# Substitutions in a minibinder against a DUF3806 domain-containing protein

The target is a DUF3806 domain-containing protein from Archangiaceae.

Target sequence: MQLRLKYPPTPEAAPKHAALCVCAALLLNDIELDYSVESLELLDGLLDRLHRDGVPAEQVAEVLFAFGCYVGEVFVRHAGAGWCRTEGTSMEGVTGFPLLIQLGPQRYCNPLGKVFKRLAEGGEHALPSFYALFSRREAPARDFLYDRH

Starting binder sequence: LAERLRGKSFAEQYRIVFDYFREVLPDEDDPEGSIFIFEMLDGEYVRLDLNTLEVRKYDSLEEIQ

Predicted starting complex, target first:
């Protein structure tokens, strides 16, 4: 699947991708995504709507990328996390996504992947639960990207 | 662009809005990289300030400067 992104899929551009998510949610649904942990319930609702509508991920892949970057920004602001490139990490051969959230040494999570799963597989991949699980210091290390969480 | 959104599904509206986001102009007034400016569907501009979490809409770039 080829993505037509407005910005590069890099740690430096991730905040811009997240900003597209914020602007679109405001313009289309009058939803204020304020980067709070609580706002993840609002974004989850948008993904639930897409899931219930049966939308294939390919139709909205660039939108999902931006949604994932928004989730990552919530981690950056509230969980002491940072963006990193997947390339060069122990997760390079494990995930197909170019960006990860690093929560600590050898501790990563994949908000981009989670958003795609939320769309495709439904409520078992809810964003508030994803954040609650990975924001804890005891979250599993690099194998977490291929877990059901 | 309002006409392009008329009658579209939820997913199609998000797709359309994302296709119509124009390049963010250089943000030379923001050394911290906390201000984002997008040119929108109907020629309006949206300014997002990450420090205040405010989103404001403008009719032209001159109003932002």
């Amino acid at each position: 699947m080829q993505l037509r992104l407005k910005y590069p899929p890099t740690p430096e551009a991730a905040p811009k991708h997240a900003a597209l998510c914020v602007c679109a949610a405001l313009l289309l649904n009058d939803i204020e995504l304020d980067y709070s942990v609580e706002s993840l319930e609002l974004l989850d609702g948008l993904l639930d709507r897409l899931h219930r509508d049966g939308v294939p991920a390919e139709q909205v892949a660039e939108v999902l990328f931006a949604f994932g970057c928004y989730v990552g920004e919530v981690f950056v602001r509230h969980a002491g996390a940072g963006w990193c490139r997947t390339e060069g990490t122990s997760m390079e051969g494990v995930t197909g996504f170019p960006l990860l959230i690093q929560l600590g040494p050898q501790r990563y999570c994949n908000p981009l992947g989670k958003v795609f799963k939320r769309l495709a597989e439904g409520g078992e991949h809810a964003l508030p639960s994803f954040y609650a699980l990975f924001s804890r210091r005891e979250a599993p290390a690099r194998d977490f990207l291929y877990d059901r969480h | 662009l309002a006409e392009r959104l008329r009658g579209k599904s939820f997913a199609e509206q998000y797709r359309i809005v994302f296709d119509y986001f124009r390049e963010v102009l250089p943000d030379e007034d923001d050394p911290e990289g906390s201000i984002f400016i997008f040119e929108m569907l109907d020629g309006e501009y949206v300014r997002l300030d990450l420090n205040t979490l405010e989103v404001r809409k403008y009719d032209s770039l001159e109003e932002i400067q």

All structures and outcomes described here come from computation, and none has been measured in an experiment.

## The binder's helix and the face of its sheet

Variant 1 introduces Y14W and F36W into the starting design, a pair predicted to be harmless. In the binder's helix, Tyr14 lies against target Ala24, Ala25, Leu28, Val63 and Phe67 and hydrogen-bonds to Asn29. Tryptophan, also an aromatic donor, keeps that bond and reaches target Leu46. On the second strand, Trp36 adds target Pro15 to the Lys16 and Ala19 that phenylalanine touches. Binder Gln13 loses target Leu28. The larger rings fit without a net gain, so the starting design remains the template, meaning the best design so far.

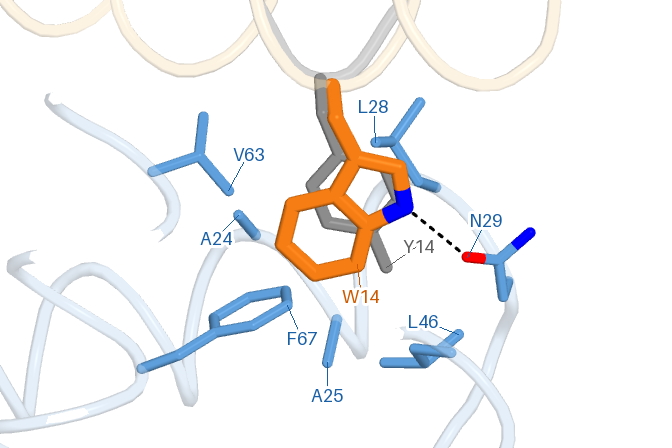
Y14W beside target Ala24, Leu28, Asn29, Leu46 and Phe67, with the old side chain in gray, the new one in orange and target residues in blue. The close-ups each come from a single predicted structure, whose polar contacts are dashed; the text goes by what most predictions agree on, which may be fewer bonds.

Variant 2, with V46Y and L53M, is predicted to be helpful. Val46, on the binder's third strand, only grazes target Cys23, whereas tyrosine is long enough to rest on Leu27. On the fourth strand, methionine trades leucine's contact with target Tyr35 for Glu32 and Leu33, keeping Asp34. Greater reach plausibly helps at either site, and both substitutions enter the template.

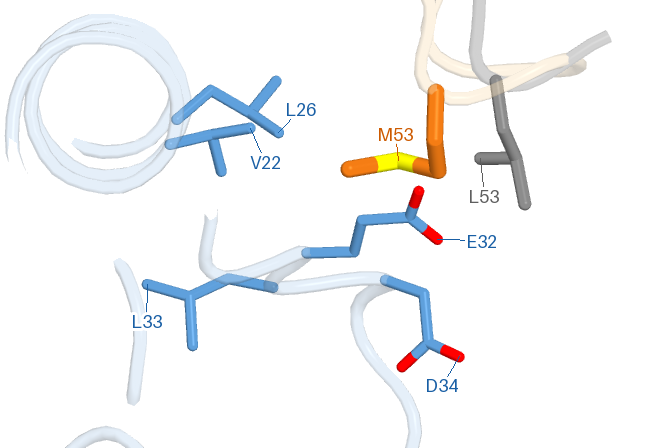
L53M near target Glu32, Leu33 and Asp34, with the old binder laid onto the new pose.

In variant 3, the helix substitutions A11R and Y14V are predicted to be harmful. Arg11 retains alanine's contact with target Val55 and hydrogen-bonds to Gln59. Val14, however, keeps only target Leu28 and Val63, giving up Ala24, Phe67 and the bond to Asn29. The pose shifts, and binder Phe36 leaves target Lys16 and Ala19. An underfilled pocket is a likely cause, although the arginine may contribute.

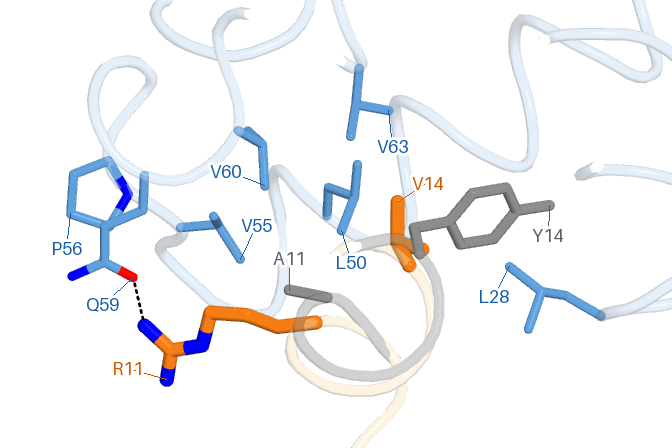
Y14V and A11R with target Leu28, Val55, Gln59 and Val63.

The combination of D19E, D29N and F36W in variant 4 is predicted to be harmless. Glu19 makes a backbone hydrogen bond to target Lys6, which Asp19 only brushes. Binder position 29 lies in a loop and has no lasting target contact in either form, while Trp36 covers the same target Lys16 and Ala19 as phenylalanine. Elsewhere, binder Glu12 bonds to target Gln59, but binder Phe18 and Phe21 each lose some packing. The template is unchanged.

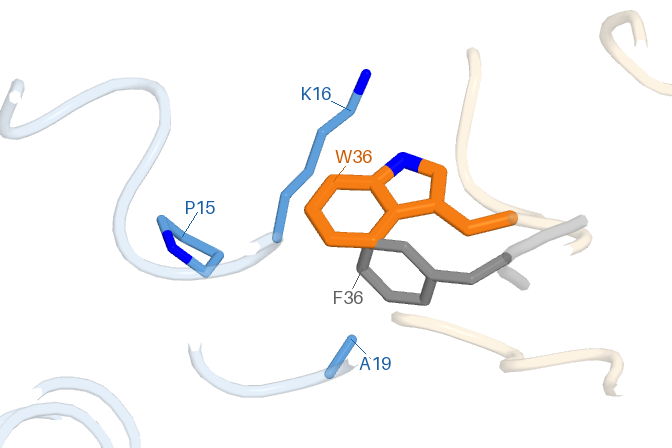
F36W next to target Pro15, Lys16 and Ala19.

Variant 5 carries R15Y and L48I and is also predicted to be harmless. In the helix, Arg15 forms a salt bridge with target Glu62 but sits near the like charge of Arg4. Tyrosine removes both interactions and leans on target Gln59. On the third strand, isoleucine meets target Cys23 and Leu27 where leucine meets Ala19 and Val22. These exchanges appear to balance, and neither substitution is kept.

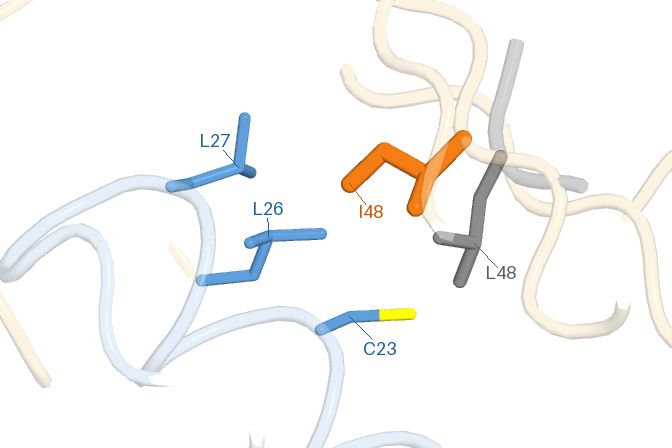
L48I near target Cys23, Leu26 and Leu27, with the old binder laid onto the new pose.

## Contacts around the target's N-terminal segment

R15V and D19E together, in variant 6, are predicted to be helpful. Val15 gives up the salt bridge to target Glu62, escapes the repulsion from Arg4, and lies just within reach of Gln59, Val60 and Val63. Glu19 again makes the backbone bond to target Lys6. Since D19E brings no gain in variant 4, valine is the likelier contributor, perhaps because a compact nonpolar group suits the nearby target valines. Both substitutions are carried forward.

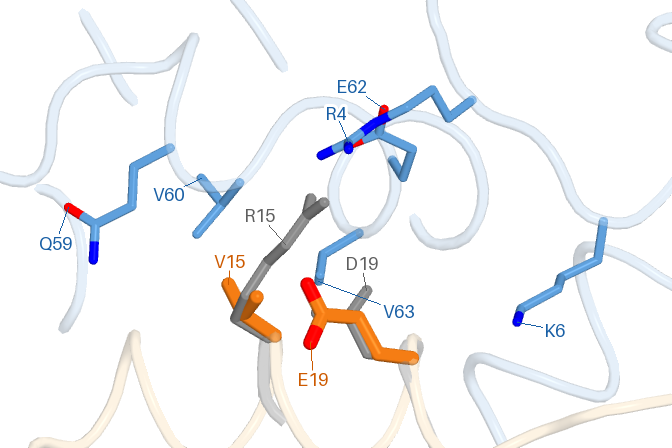
R15V and D19E with target Arg4, Lys6, Val60, Glu62 and Val63.

Variant 7 contains only E23N, which is predicted to be harmless. Glu23, on the binder's first strand, hardly meets target Tyr7, while asparagine hydrogen-bonds to it. Binder Val24 gains target Leu20, and binder Met53 loses target Leu33. A new hydrogen bond may yield little when it replaces bonds to water. The template keeps Glu23.

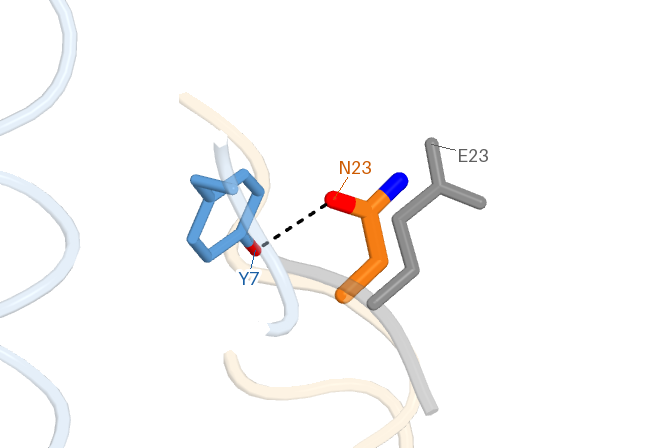
E23N beside target Tyr7.

## The target's nonpolar helical surface and its borders

For variant 8, F10M with M53I is predicted to be strongly harmful. Met10 touches the same target Leu46, Arg49 and Leu50 as phenylalanine, though without a flat, rigid ring. Ile53 exchanges target Glu32 and Leu33 for Tyr35, much like the original leucine. Farther away, binder Val24 loses both its backbone bond to target Tyr7 and its packing there. The local contacts do not explain so large a decline, and neither substitution can be singled out.

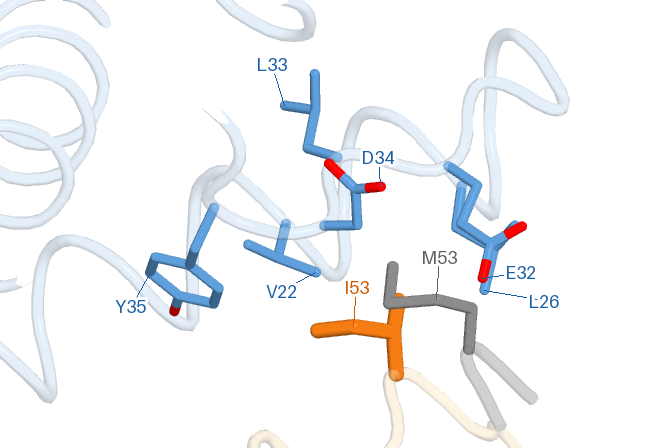
M53I with target Glu32, Leu33, Asp34 and Tyr35.

Variant 9 pairs Y14W with V55L and is predicted to be helpful. Trp14 again reaches target Leu46 while preserving the bond to Asn29. On the fourth strand, binder Val55 touches only target Leu26, but the longer leucine also covers Cys23 and Leu27. The gain comes despite the loss of the backbone bond from binder Glu19 to target Lys6. Given variant 1, fuller nonpolar packing by Leu55 is an attractive explanation, though it is not tested alone. Both join the template.

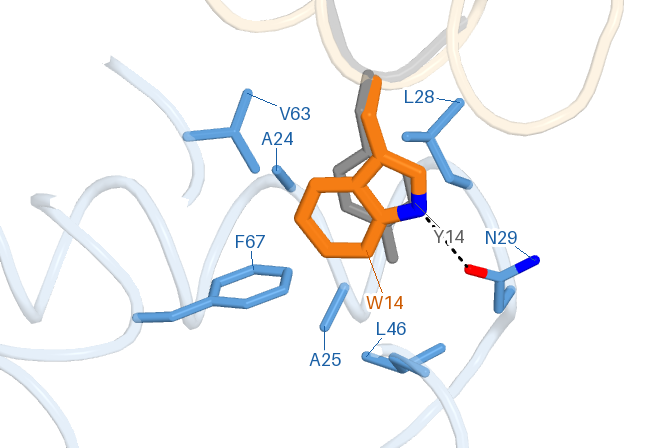
Y14W among target Ala24, Ala25, Leu28, Asn29, Leu46, Val63 and Phe67.

A11R, V15I and V24R make up variant 10, which is predicted to be severely harmful. Arg11 and Ile15 keep their predecessors' contacts with target Val55 and Val60, respectively. Arg24, on the first strand, loses valine's packing and backbone bond with target Tyr7, and binder Phe21 loses its backbone bond to target Lys6. Valine favors an extended backbone, so replacing it may loosen this pairing of the two chains. A11R also occurs in variant 3 and could share responsibility.

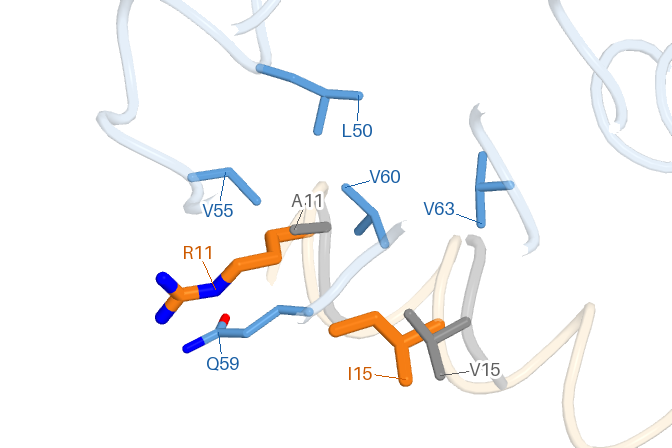
A11R and V15I near target Val55, Gln59 and Val60.

## Side chains facing target Lys6 and Tyr7

Variant 11 restores the original aspartate through E19D and is predicted to be harmless. Both acidic residues make only glancing contact with target Lys6 here. Side-chain length seems unimportant, which supports R15V as the source of the gain in variant 6. Glu19 stays in the template.

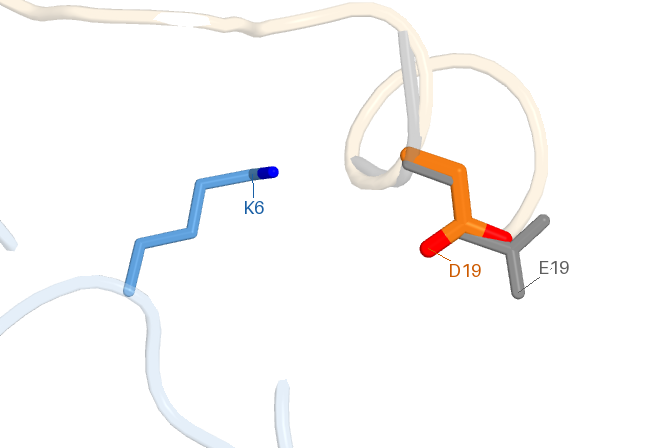
E19D beside target Lys6.

The single substitution E23R, variant 12, is predicted to be helpful. Like glutamate, arginine scarcely touches target Tyr7, and the only other change is that binder Phe36 loses target Lys16. The contacts do not account for the benefit. The charge reversal might act at longer range or within the binder itself. Arg23 is adopted.

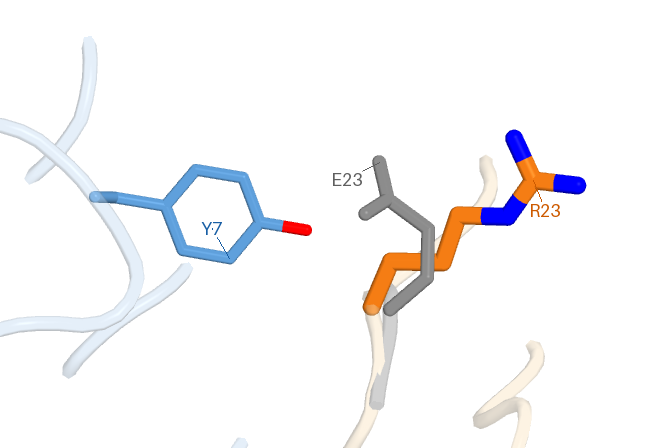
E23R beside target Tyr7.

## The helix against target Leu20, Val55 and Val60

Variant 13 combines A11F, F18L and L55A, and the set is predicted to be harmful. Phe11 extends from target Val55 to Gln59 and Val60. Leu18 keeps target Leu20 and Val63 but loses the ring's contacts with Cys21, Ala24 and Ala66. Ala55 withdraws from target Cys23 and Leu27 and only skims Leu26. Lost nonpolar packing in the helix or sheet probably outweighs anything Phe11 adds.

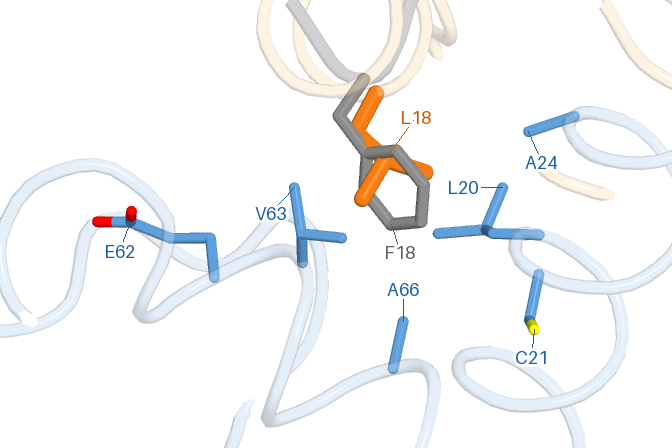
F18L with target Leu20, Cys21, Ala24, Val63 and Ala66.

On its own in variant 14, F18M is predicted to be harmless. Of the target residues under the phenylalanine ring, methionine keeps only Leu20. Position 18 thus appears more tolerant than its many contacts suggest, which turns suspicion toward L55A in variant 13, although leucine and methionine need not behave alike. The template retains Phe18.

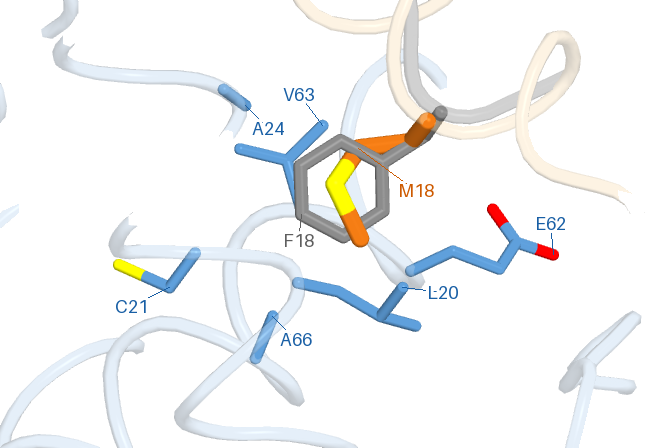
F18M with target Leu20, Cys21, Ala24, Val63 and Ala66.

Variant 15, with A11F and Y46L, is likewise predicted to be harmless. Phe11 again spreads over target Val55, Gln59 and Val60, but binder Val15 loses Val60, so the ring may simply take over its neighbor's surface. Leu46 rests on target Leu27 as tyrosine does, suggesting that this contact needs reach more than an aromatic ring. Neither substitution is carried forward.

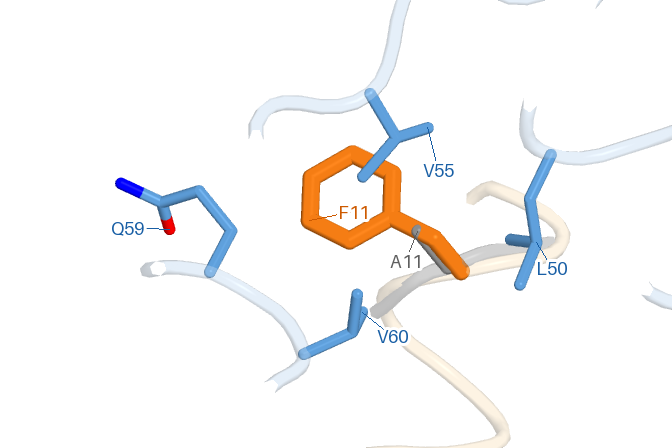
A11F near target Leu50, Val55, Gln59 and Val60.

## The margins of the sheet and helix

In variant 16, L25F, F36W and L50I are jointly predicted to be helpful. Binder position 25, on the first strand, makes no persistent target contact as either residue. Trp36 spans target Pro15, Lys16 and Ala19, where the template's phenylalanine touches only Ala19. Ile50 preserves leucine's loop contact with target Tyr35, and binder Val24 and Met53 gain target Lys16 and Leu26, respectively. Broader coverage may help, but F36W brings no gain in variants 1 and 4, so the benefit may depend on its companions or the template. All three are kept.

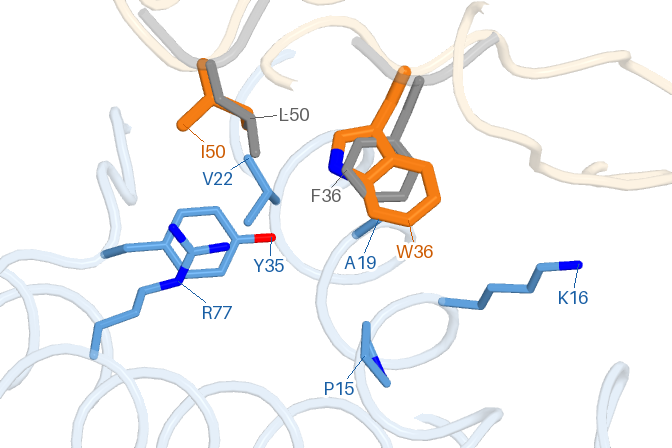
F36W and L50I with target Pro15, Lys16, Ala19 and Tyr35.

V15I with R23A, variant 17, is predicted to be harmless. Ile15 adds target Gln59 to valine's contact with Val60, and Ala23 stays at the fringe of target Tyr7, as arginine does. The result suggests that V15I is not the main problem in variant 10. It also hints that removing glutamate matters more in variant 12 than adding arginine, although E23N gives no such gain. The template stands.

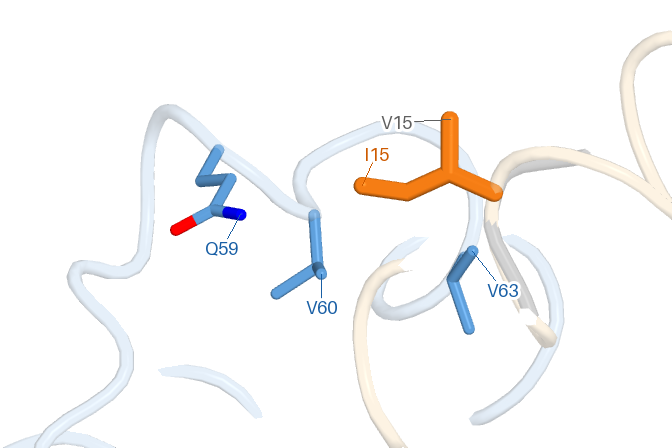
V15I beside target Gln59, Val60 and Val63.

Variant 18 introduces F18M and E19K, which are predicted to be harmless. Met18 again keeps only target Leu20. Lys19 makes the same backbone bond to target Lys6 as Glu19 does in this template, consistent with an interaction that does not depend on side-chain charge. Neither is adopted.

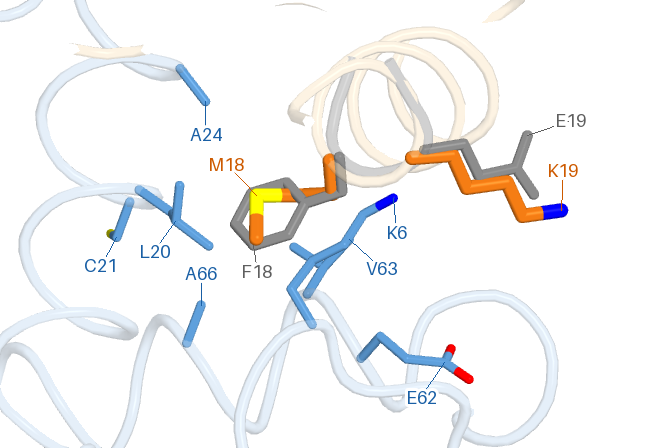
F18M and E19K with target Lys6, Leu20, Ala24 and Val63.

## The resulting interface

The best design is variant 16, which carries Y14W, R15V, D19E, E23R, L25F, F36W, V46Y, L50I, L53M and V55L. It is predicted to be far better than the starting design, and its interface is modelled with confidence.

Final binder sequence: LAERLRGKSFAEQWVIVFEYFRRVFPDEDDPEGSIWIFEMLDGEYYRLDINTMELRKYDSLEEIQ

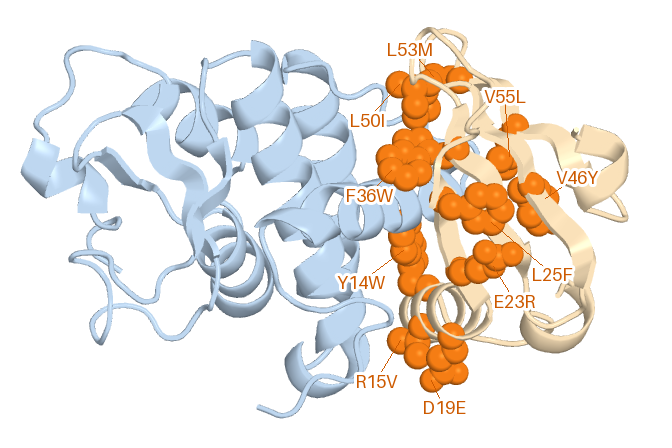
The whole final complex, with the target in pale blue, the binder in pale orange and side chains that differ from the start as orange spheres.

The predictions favor broad nonpolar coverage of the target helix running from Pro15 to Asn29. From the binder's helix, position 14 calls for a large aromatic donor, tryptophan or tyrosine, that fills the pocket by target Ala24, Leu28 and Phe67 and bonds to Asn29. Binder Phe10 is best retained against target Leu46, Arg49 and Leu50. Position 15 suits valine or isoleucine beside target Val60, and position 18 accepts phenylalanine or methionine on target Leu20.

From the binder's sheet, the favored residues are leucine at 55 across target Cys23, Leu26 and Leu27, tyrosine or leucine at 46, methionine at 53, and an aromatic at 36, with Phe38 and Leu48 covering target Ala19 to Cys23. Binder Phe21 and Val24 supply backbone bonds to target Lys6 and Tyr7, and both of the largest predicted declines coincide with losing the bond to Tyr7. Binder position 19 tolerates either charge, while arginine is preferred to glutamate at 23.

The predictions argue against small side chains at binder positions 14 and 55, arginine at 11 or 24, and F10M combined with M53I, although each of these is seen only alongside other substitutions.